Side-chain replacements in a minibinder against a bacterial general stress protein

The binder covered a patch of strands and loops, bordered by helices, on the bacterial general stress protein FMN-binding split barrel domain-containing protein. This surface mixes aromatic and aliphatic side chains with charged groups and exposed backbone. The binder was a 77-residue miniprotein of three helices. All structures and binding effects described here were computed, and none was measured.

Target sequence: MPKTSLAEISKEMAGIEIAILSTHTENGEIANRPMSNNGDVAYDGTSYYFTYEQARTVSDIQRNPKVALGFSSEAGLFSNGIYVAVEGTAELIRDEAAFQQHWTSDLDKWFDNGIDTPGIVLIKVKANRITYWTGREEGEVVI

Starting binder sequence: SAERERKIAEARALIAKLRRFNAIAEREKGETRFVRVVEAFIDSLEAEFERIVANGLDGLDDIIRQLYGVAEAFDWR

Co-folded model of the target and the binder:
Amino acid sequence: MPKTSLAEISKEMAGIEIAILSTHTENGEIANRPMSNNGDVAYDGTSYYFTYEQARTVSDIQRNPKVALGFSSEAGLFSNGIYVAVEGTAELIRDEAAFQQHWTSDLDKWFDNGIDTPGIVLIKVKANRITYWTGREEGEVVI
Amino acid sequence: SAERERKIAEARALIAKLRRFNAIAEREKGETRFVRVVEAFIDSLEAEFERIVANGLDGLDDIIRQLYGVAEAFDWR
């Protein structure tokens, strides 16, 4: 069945735990790192990640907000696997209300003072274009 | 220099902290794909850090910034 909508791609992305975020470095290169993906939340074209102000990702995005996200799942007994490539724009959010909206209690283990940890930054990545590949088809959704 | 030594100590402290956090994740959720990926990421950064220190190279600031960025990998559900 061809996947022609974000909702259908989102179904295939359920349970993906790891995304790769690509940013532009100050030296004109591309940096990548793994990002935790909340597989319990259906992908709707926007991804949220918490980090520290000191992170290279933050300075990279401040300099150039164009980013890429990659998602992948392995083929298994009940799935053929999917690869999703996102062309996106990143925004750095430092508003406490936004932190409260997206904070989960599990994050208290990673941030020394929980949500009140100095230097918290929320990264919002909005997809502009999504490309996907499955074992049976490939396609594109323009946002 | 004293500044370089301070950065080395900061990087070592960050690496230790991140391994501790990932060990907590493993204890609570088991050896998931996420735990393994994060461990590999820390290993890679530590290897580069040690190479920089051992050879007197530049790049400590960049490694420290990357170590801070590992926190962005942690969104627990």

The first round changed binder glutamate 28 to aspartate, valine 37 to isoleucine, glycine 69 to isoleucine and phenylalanine 74 to valine. The prediction placed this variant far below the starting design. Binder Glu28 had formed a salt bridge with target Lys109, Val37 had rested on target Ile18 and Pro34, Gly69 had grazed target Thr51 and Ala55, and Phe74 had lain against target Trp110. The variant could not be placed reliably on the target, so its contacts were unknown. Crowding at position 69 and the loss of the ring at 74 were both plausible causes.

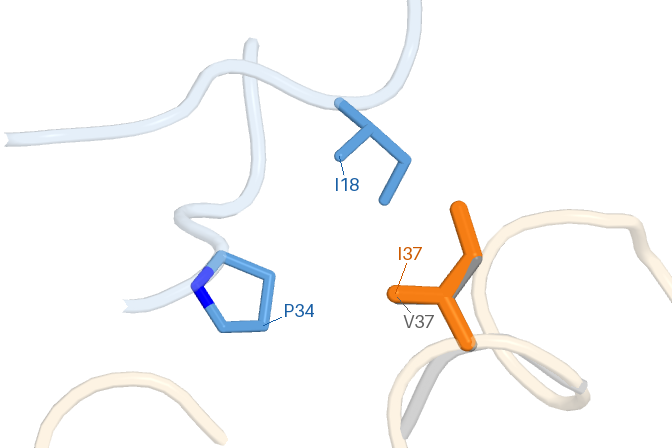
Valine 37 to isoleucine beside target Ile18 and Pro34, with the variant laid onto the earlier pose, the old side chain in gray, the new in orange and the target residues in blue. In every panel, a dashed line is a polar contact in that particular model; the description keeps to bonds found in a majority of the models.

With tryptophan 76 to glycine in round two, predicted affinity rose sharply. The tryptophan, in the binder's terminal loop, had made no lasting contact, whereas the glycine backbone hydrogen-bonded to target Thr104. Nearby, binder Phe74 gained a backbone hydrogen bond to target Ser36 and contact with target Phe111. Trading a bulky, unengaged ring for a flexible residue probably let the tail settle against the surface. Gly76 was carried forward.

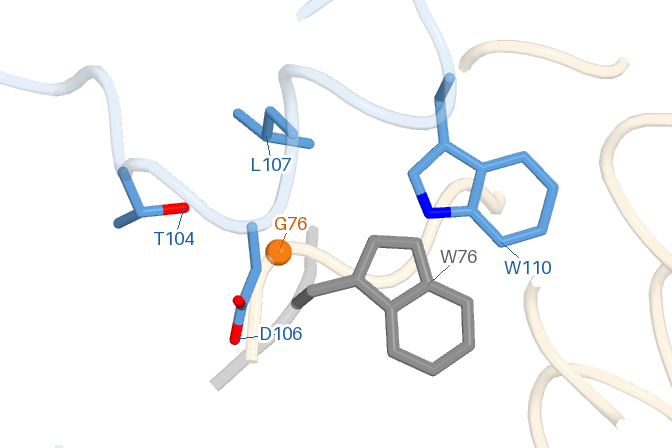
Tryptophan 76 to glycine, with target Thr104, Asp106, Leu107 and Trp110.

Swapped into the best design so far in round three, aspartate 75 to alanine impaired predicted binding. The aspartate's backbone had hydrogen-bonded to target Trp110. The alanine instead bonded through its backbone to target Ser36 and Phe50 and nestled against target Phe50 and Phe111. On the first helix, however, binder Ala25 left target Trp110 and binder Lys29 lost its salt bridge to target Asp106. Those losses may have outweighed the closer fit of the tail, and Asp75 stayed.

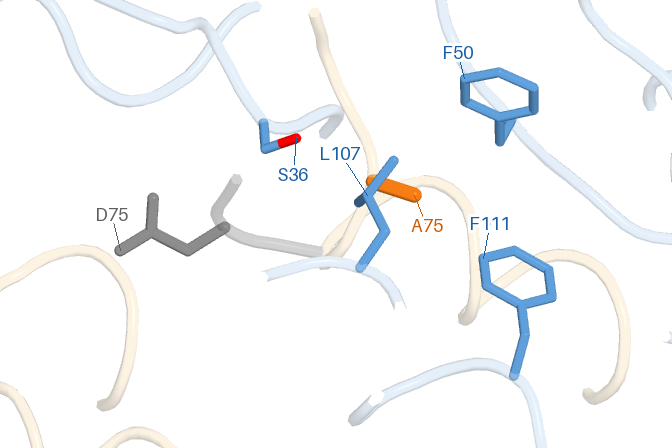
Aspartate 75 to alanine near target Ser36, Phe50, Leu107 and Phe111, with the old binder laid onto the new pose.

Round four changed phenylalanine 41 to tyrosine, and the computed verdict was worse. Either ring, projecting from the second helix, lay against target Arg33 and Pro34, and the added hydroxyl found no hydrogen-bond partner on the target. Salt bridges appeared elsewhere, but binder Glu72 lost its backbone bond to target Ser36 and binder Ala25 lost target Trp110. The local contacts did not explain the drop, and the replacement was set aside.

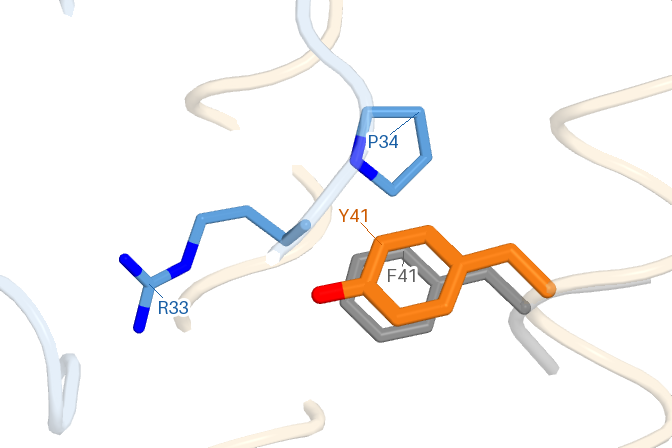
Phenylalanine 41 to tyrosine, with target Arg33 and Pro34.

In round five, modelling placed phenylalanine 34 to lysine above the best design so far. On the second helix, the phenylalanine had touched target Glu17, Ile18 and Ser36. The lysine gave up Ile18 but added a salt bridge to Glu17 and hydrogen bonds to Ser36 and the backbone of target Asn37. A flexible chain ending in an amine seemed to suit this largely polar spot better than a bare ring. Lys34 joined Gly76 in the design.

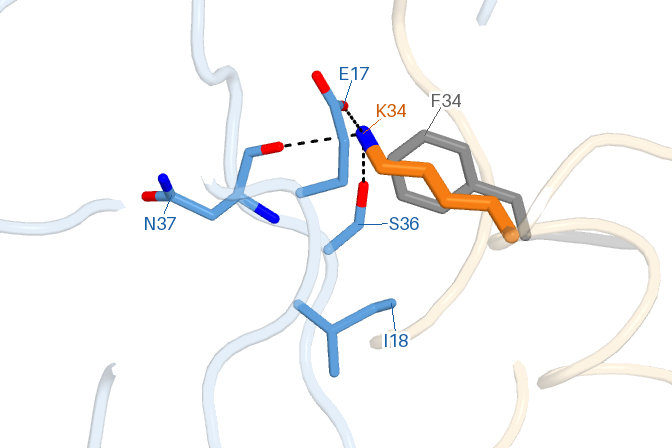
Phenylalanine 34 to lysine, with target Glu17, Ile18, Ser36 and Asn37.

With isoleucine 24 to alanine, phenylalanine 41 to tyrosine, arginine 65 to glutamine and glutamate 72 to valine in round six, predicted affinity fell steeply. The first three positions kept much the same contacts. Binder Glu72, on the third helix, had reached past target Met35 to hydrogen-bond with target Thr51 and Thr57, while its backbone paired with target Ser36. The short, nonpolar valine made none of these bonds and sat against Ser36 and target Trp110 as the binder shifted. That made position 72 the likeliest cause, although the round did not isolate it.

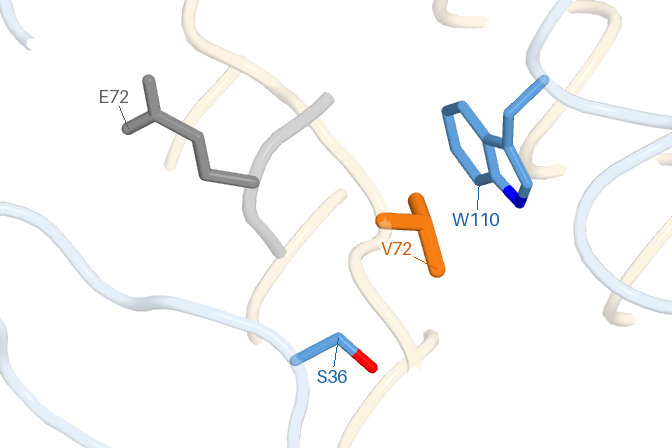
Glutamate 72 to valine near target Ser36 and Trp110, with the old binder laid onto the new pose.

Introduced alone in round seven, alanine 25 to valine weakened predicted binding. The alanine had touched target Trp110 from the first helix, but the larger valine held no consistent contact, and binder Lys34 lost its salt bridge to target Glu17. The branched side chain may have fitted poorly beside the tryptophan in this version of the binder. Ala25 stayed.

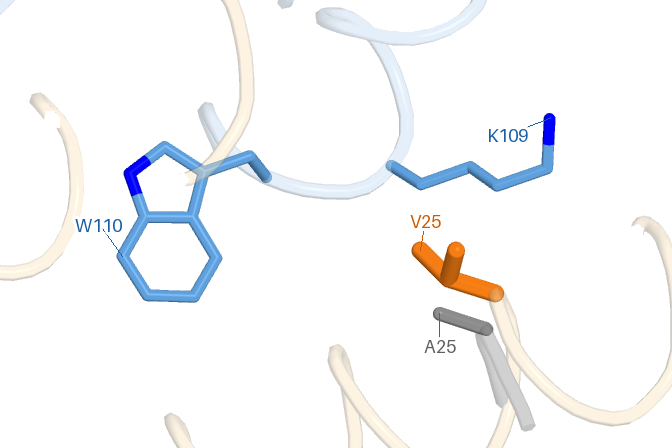
Alanine 25 to valine, with target Lys109 and Trp110.

Round eight repeated phenylalanine 41 to tyrosine, now alongside binder Lys34, and the computed verdict was no real difference. The ring again covered target Arg33 and Pro34, while contact with target Ile18 passed from binder Arg33 to Lys34. The hydroxyl appeared to add nothing to what the ring supplied, and the design was left unchanged.

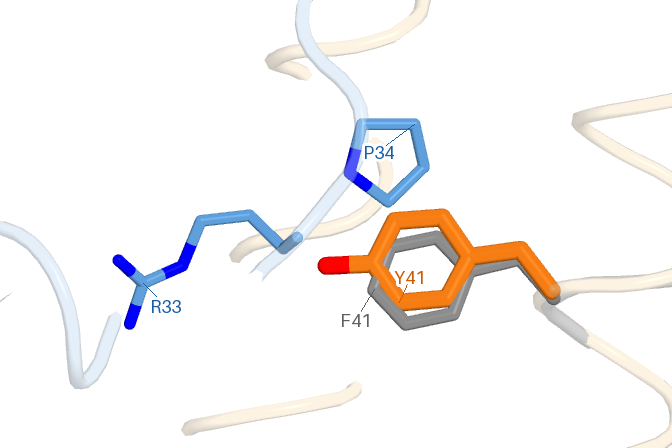
Phenylalanine 41 to tyrosine, beside target Arg33 and Pro34.

The prediction for round nine put glutamate 72 to proline far below the best design so far. The hydrogen bonds to target Thr51, Thr57 and Ser36 disappeared, and the binder moved, leaving the proline against target Trp110. Proline has neither a carboxylate nor a backbone amide hydrogen, and it tends to distort helices. This single replacement pointed to the importance of position 72, without separating lost side-chain bonds from backbone strain.

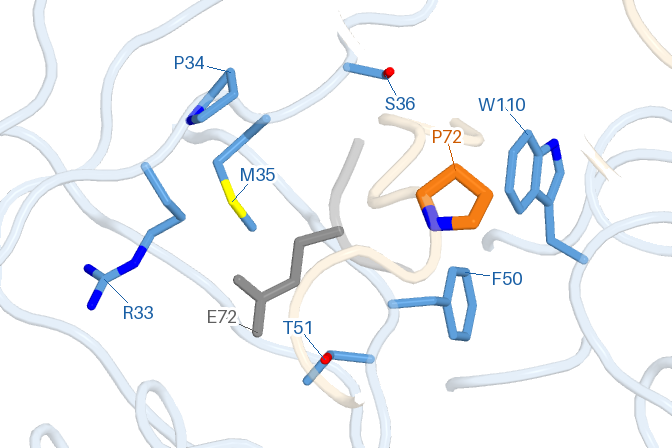
Glutamate 72 to proline, with target residues including Met35, Ser36, Thr51 and Trp110.

With phenylalanine 74 to arginine in round ten, expected affinity dropped a long way. At the end of the third helix, the phenylalanine had leaned on target Trp110 and bonded through its backbone to target Ser36. The arginine lay against target Asp106 and Leu107 instead, forming a salt bridge with the aspartate, and binder Gly76 lost its bond to target Thr104. The new charge pair was apparently a poor exchange for aromatic packing, so Phe74 stayed.

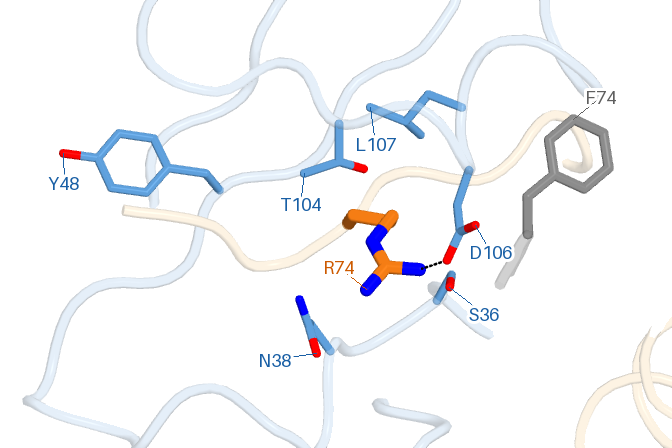
Phenylalanine 74 to arginine near target Ser36, Thr104, Asp106 and Leu107, with the old binder laid onto the new pose.

Swapped in together in round eleven, alanine 25 to valine, phenylalanine 41 to tyrosine, alanine 71 to valine and aspartate 75 to alanine boosted predicted binding. Binder Ala71 had touched only target Tyr52, whereas the valine also reached target Thr51 and Phe111. Binder Ala75 paired its backbone with target Phe50 and lay against that ring and Phe111, replacing the aspartate's backbone bond to target Trp110. Binder Val25 held Trp110 this time, joined by binder Ile24, and Tyr41 kept the phenylalanine's contacts.

Three of these replacements had been unfavorable or neutral when tried alone in earlier designs. Val71 may have completed a nonpolar cluster around target Phe111 that let the others fit, but it was never tested alone and could not be given the credit. All four were carried forward.

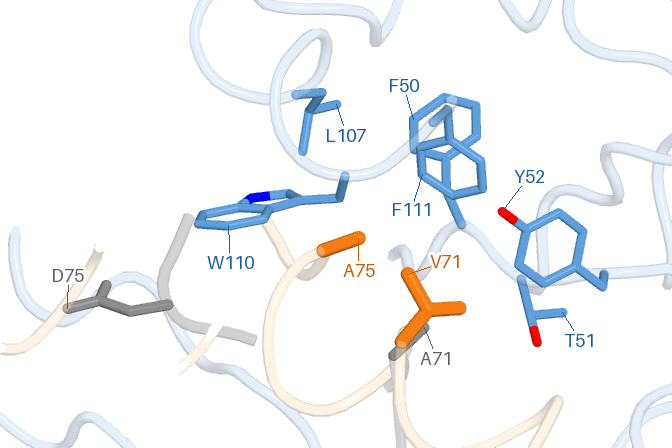
Aspartate 75 to alanine and alanine 71 to valine near target Phe50, Thr51, Tyr52 and Phe111, with the old binder laid onto the new pose.

Round twelve combined tyrosine 68 to serine, phenylalanine 74 to tyrosine, alanine 75 to leucine and glycine 76 to arginine, and the computed verdict was far worse. Binder Tyr68 had covered target Tyr52, Gln54 and Ala55, which the serine scarcely reached. Binder Tyr74 stayed on target Trp110, Leu75 extended to target Leu107 and Trp110, and Arg76 touched target Asn38 and formed a salt bridge with target Asp106. Losing the ring at 68 or overfilling the tail could each have outweighed these added contacts.

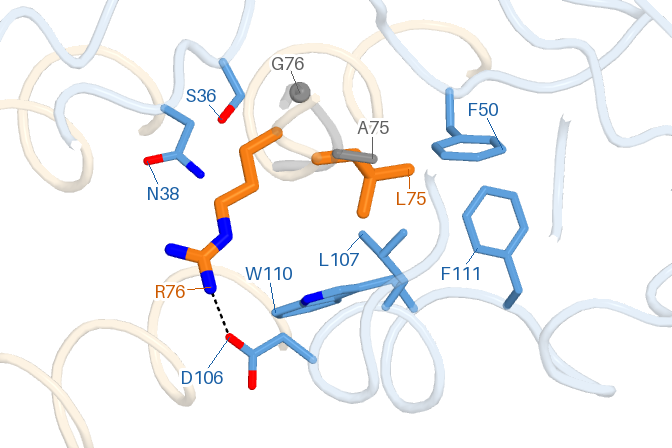
Alanine 75 to leucine and glycine 76 to arginine, with target Asn38, Phe50, Asp106, Leu107, Trp110 and Phe111.

Round thirteen changed glutamate 28 to arginine, lysine 34 to glutamate, arginine 65 to valine and glutamine 66 to asparagine. Modelling placed the set far below the best design so far. Reversing the charge at binder position 28 removed the salt bridge to target Lys109. Binder Glu34 lost the lysine's hold on target Glu17, Ile18 and Ser36, plausibly through repulsion from Glu17. The shorter residues at 65 and 66 both let go of target Arg56. With contacts lost on all three helices, no one replacement could be blamed.

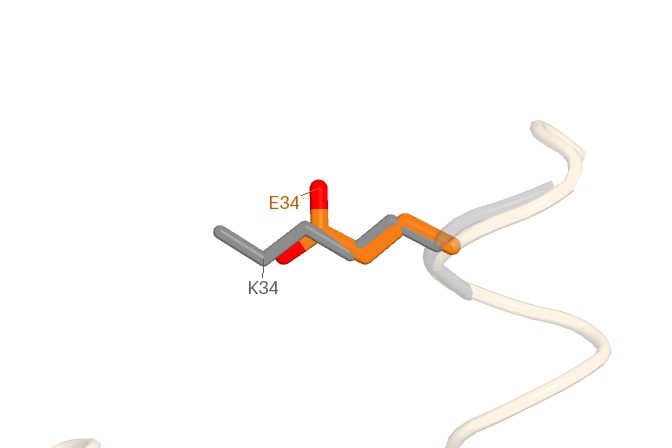
Lysine 34 to glutamate, with the old binder laid onto the new pose and no target residue near enough to be drawn.

With glutamate 31 to asparagine, lysine 34 to phenylalanine, valine 71 to alanine and alanine 75 to serine in round fourteen, predicted affinity fell. Binder position 31, in a loop, made no lasting contact in either form. Phe34 made a backbone bond to target Glu17 but lacked the lysine's bond to target Ser36. Ala71 touched only target Tyr52, and Ser75 held target Phe50 but not Phe111. The result agreed with round five and with a benefit from covering Phe111, though the two effects were not separated.

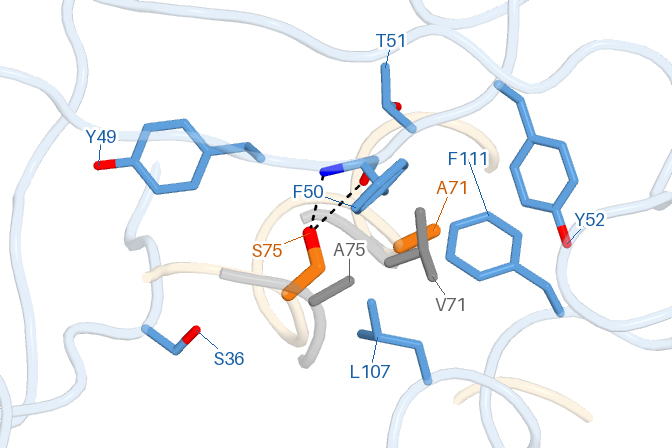
Alanine 75 to serine and valine 71 to alanine, with target Ser36, Phe50, Thr51, Tyr52 and Phe111.

Introduced alone in round fifteen, lysine 34 to tyrosine left predicted binding about the same. The tyrosine lay against target Glu17 and Ile18 but dropped the hydrogen bond to target Ser36. By this stage the lysine no longer formed its salt bridge to Glu17, so ring packing may have been enough to compensate. A positive charge did not appear essential here, but Lys34 was retained.

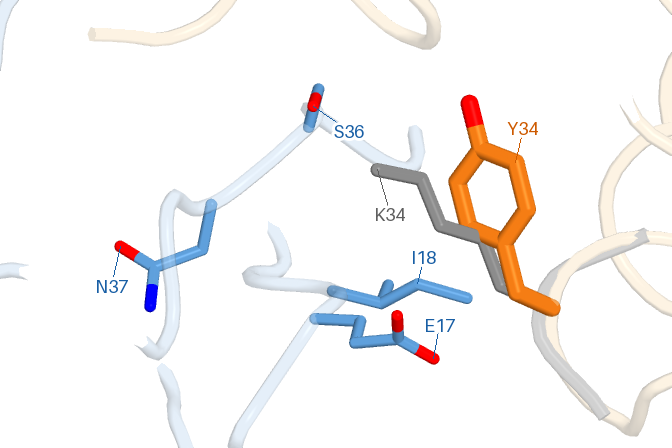
Lysine 34 to tyrosine, with target Glu17, Ile18, Ser36 and Asn37.

Round sixteen combined arginine 65 to tyrosine, tyrosine 68 to arginine, glutamate 72 to aspartate and arginine 77 to lysine, and the computed verdict was far worse. No dependable arrangement of the complex emerged, so only the earlier contacts could inform an explanation. Binder Arg65 had held target Arg56, Tyr68 had covered target Tyr52, and Arg77 had paired its backbone with target Asn38 and Tyr48 while touching target His102. Aspartate at 72 may also have been too short to reach target Thr51 and Thr57, but that remained conjecture.

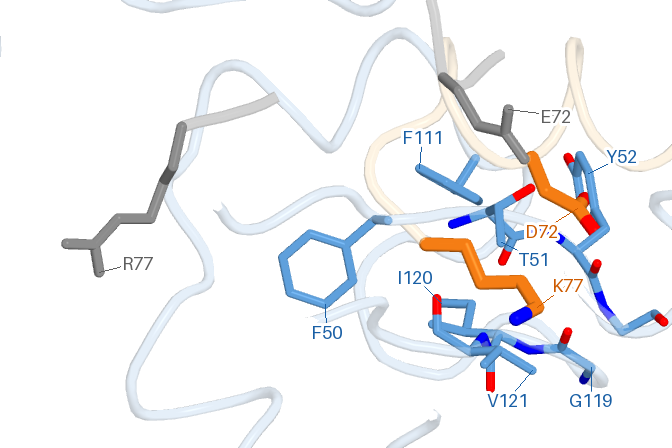
Glutamate 72 to aspartate and arginine 77 to lysine, with the variant laid onto the earlier pose and target residues including Phe50, Thr51, Tyr52 and Phe111.

Round seventeen changed glutamate 28 to glutamine, lysine 34 to aspartate, tyrosine 41 to valine and glutamate 72 to methionine. The prediction put this variant far below the best design so far. Binder Gln28 lost the salt bridge to target Lys109, Asp34 kept only target Ile18, and Val41 reached target Pro34 but not target Arg33. Binder Met72 occupied the glutamate's site and kept its backbone bond, yet made no hydrogen bonds to target Thr51 and Thr57. This suggested that filling the site was not enough, although the other three replacements could also have caused the fall.

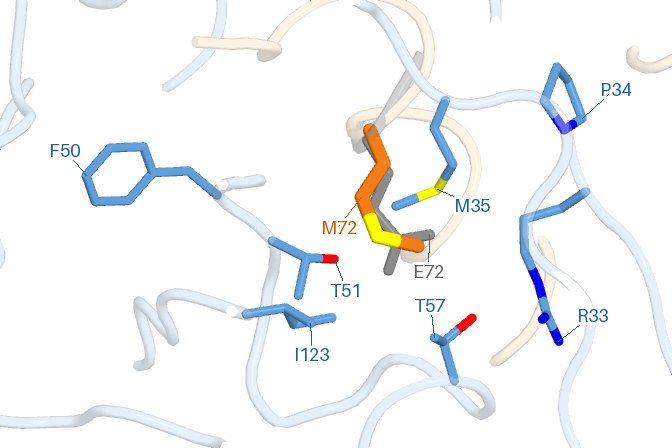
Glutamate 72 to methionine, with target residues including Met35, Phe50, Thr51 and Thr57.

The best design overall came from round eleven and differed from the start by Val25, Lys34, Tyr41, Val71, Ala75 and Gly76. It was predicted to bind far better than the starting design, and its interface was modelled with confidence.

Final binder sequence: SAERERKIAEARALIAKLRRFNAIVEREKGETRKVRVVEAYIDSLEAEFERIVANGLDGLDDIIRQLYGVVEAFAGR

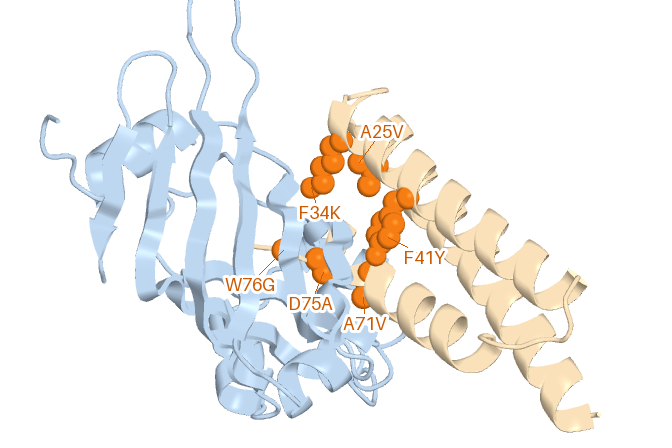
The whole final complex, with the target in pale blue, the binder in pale orange and the side chains that differ from the start as orange spheres.

The predictions favored a binder anchored by its third helix and tail. Glutamate at 72 hydrogen-bonded to target Thr51 and Thr57, and phenylalanine at 74 lay on target Trp110, with single replacements supporting both positions. Glycine was strongly preferred to tryptophan at 76. Combined replacements gave less direct support for an aromatic ring at 68 over target Tyr52, valine at 71 with alanine at 75 around target Phe111, long side chains at 65 and 66 against target Arg56, and glutamate at 28 facing target Lys109. On the second helix, lysine or tyrosine served at 34, and a ring at 41 covered target Arg33 and Pro34.

The predictions disfavored proline at 72 and arginine at 74. Other departures from glutamate at 72, and acidic residues at 34 beside target Glu17, appeared only in combinations that fared far worse. Valine at 25 and alanine at 75 were each disfavored alone and favored only as part of the set with Tyr41 and Val71.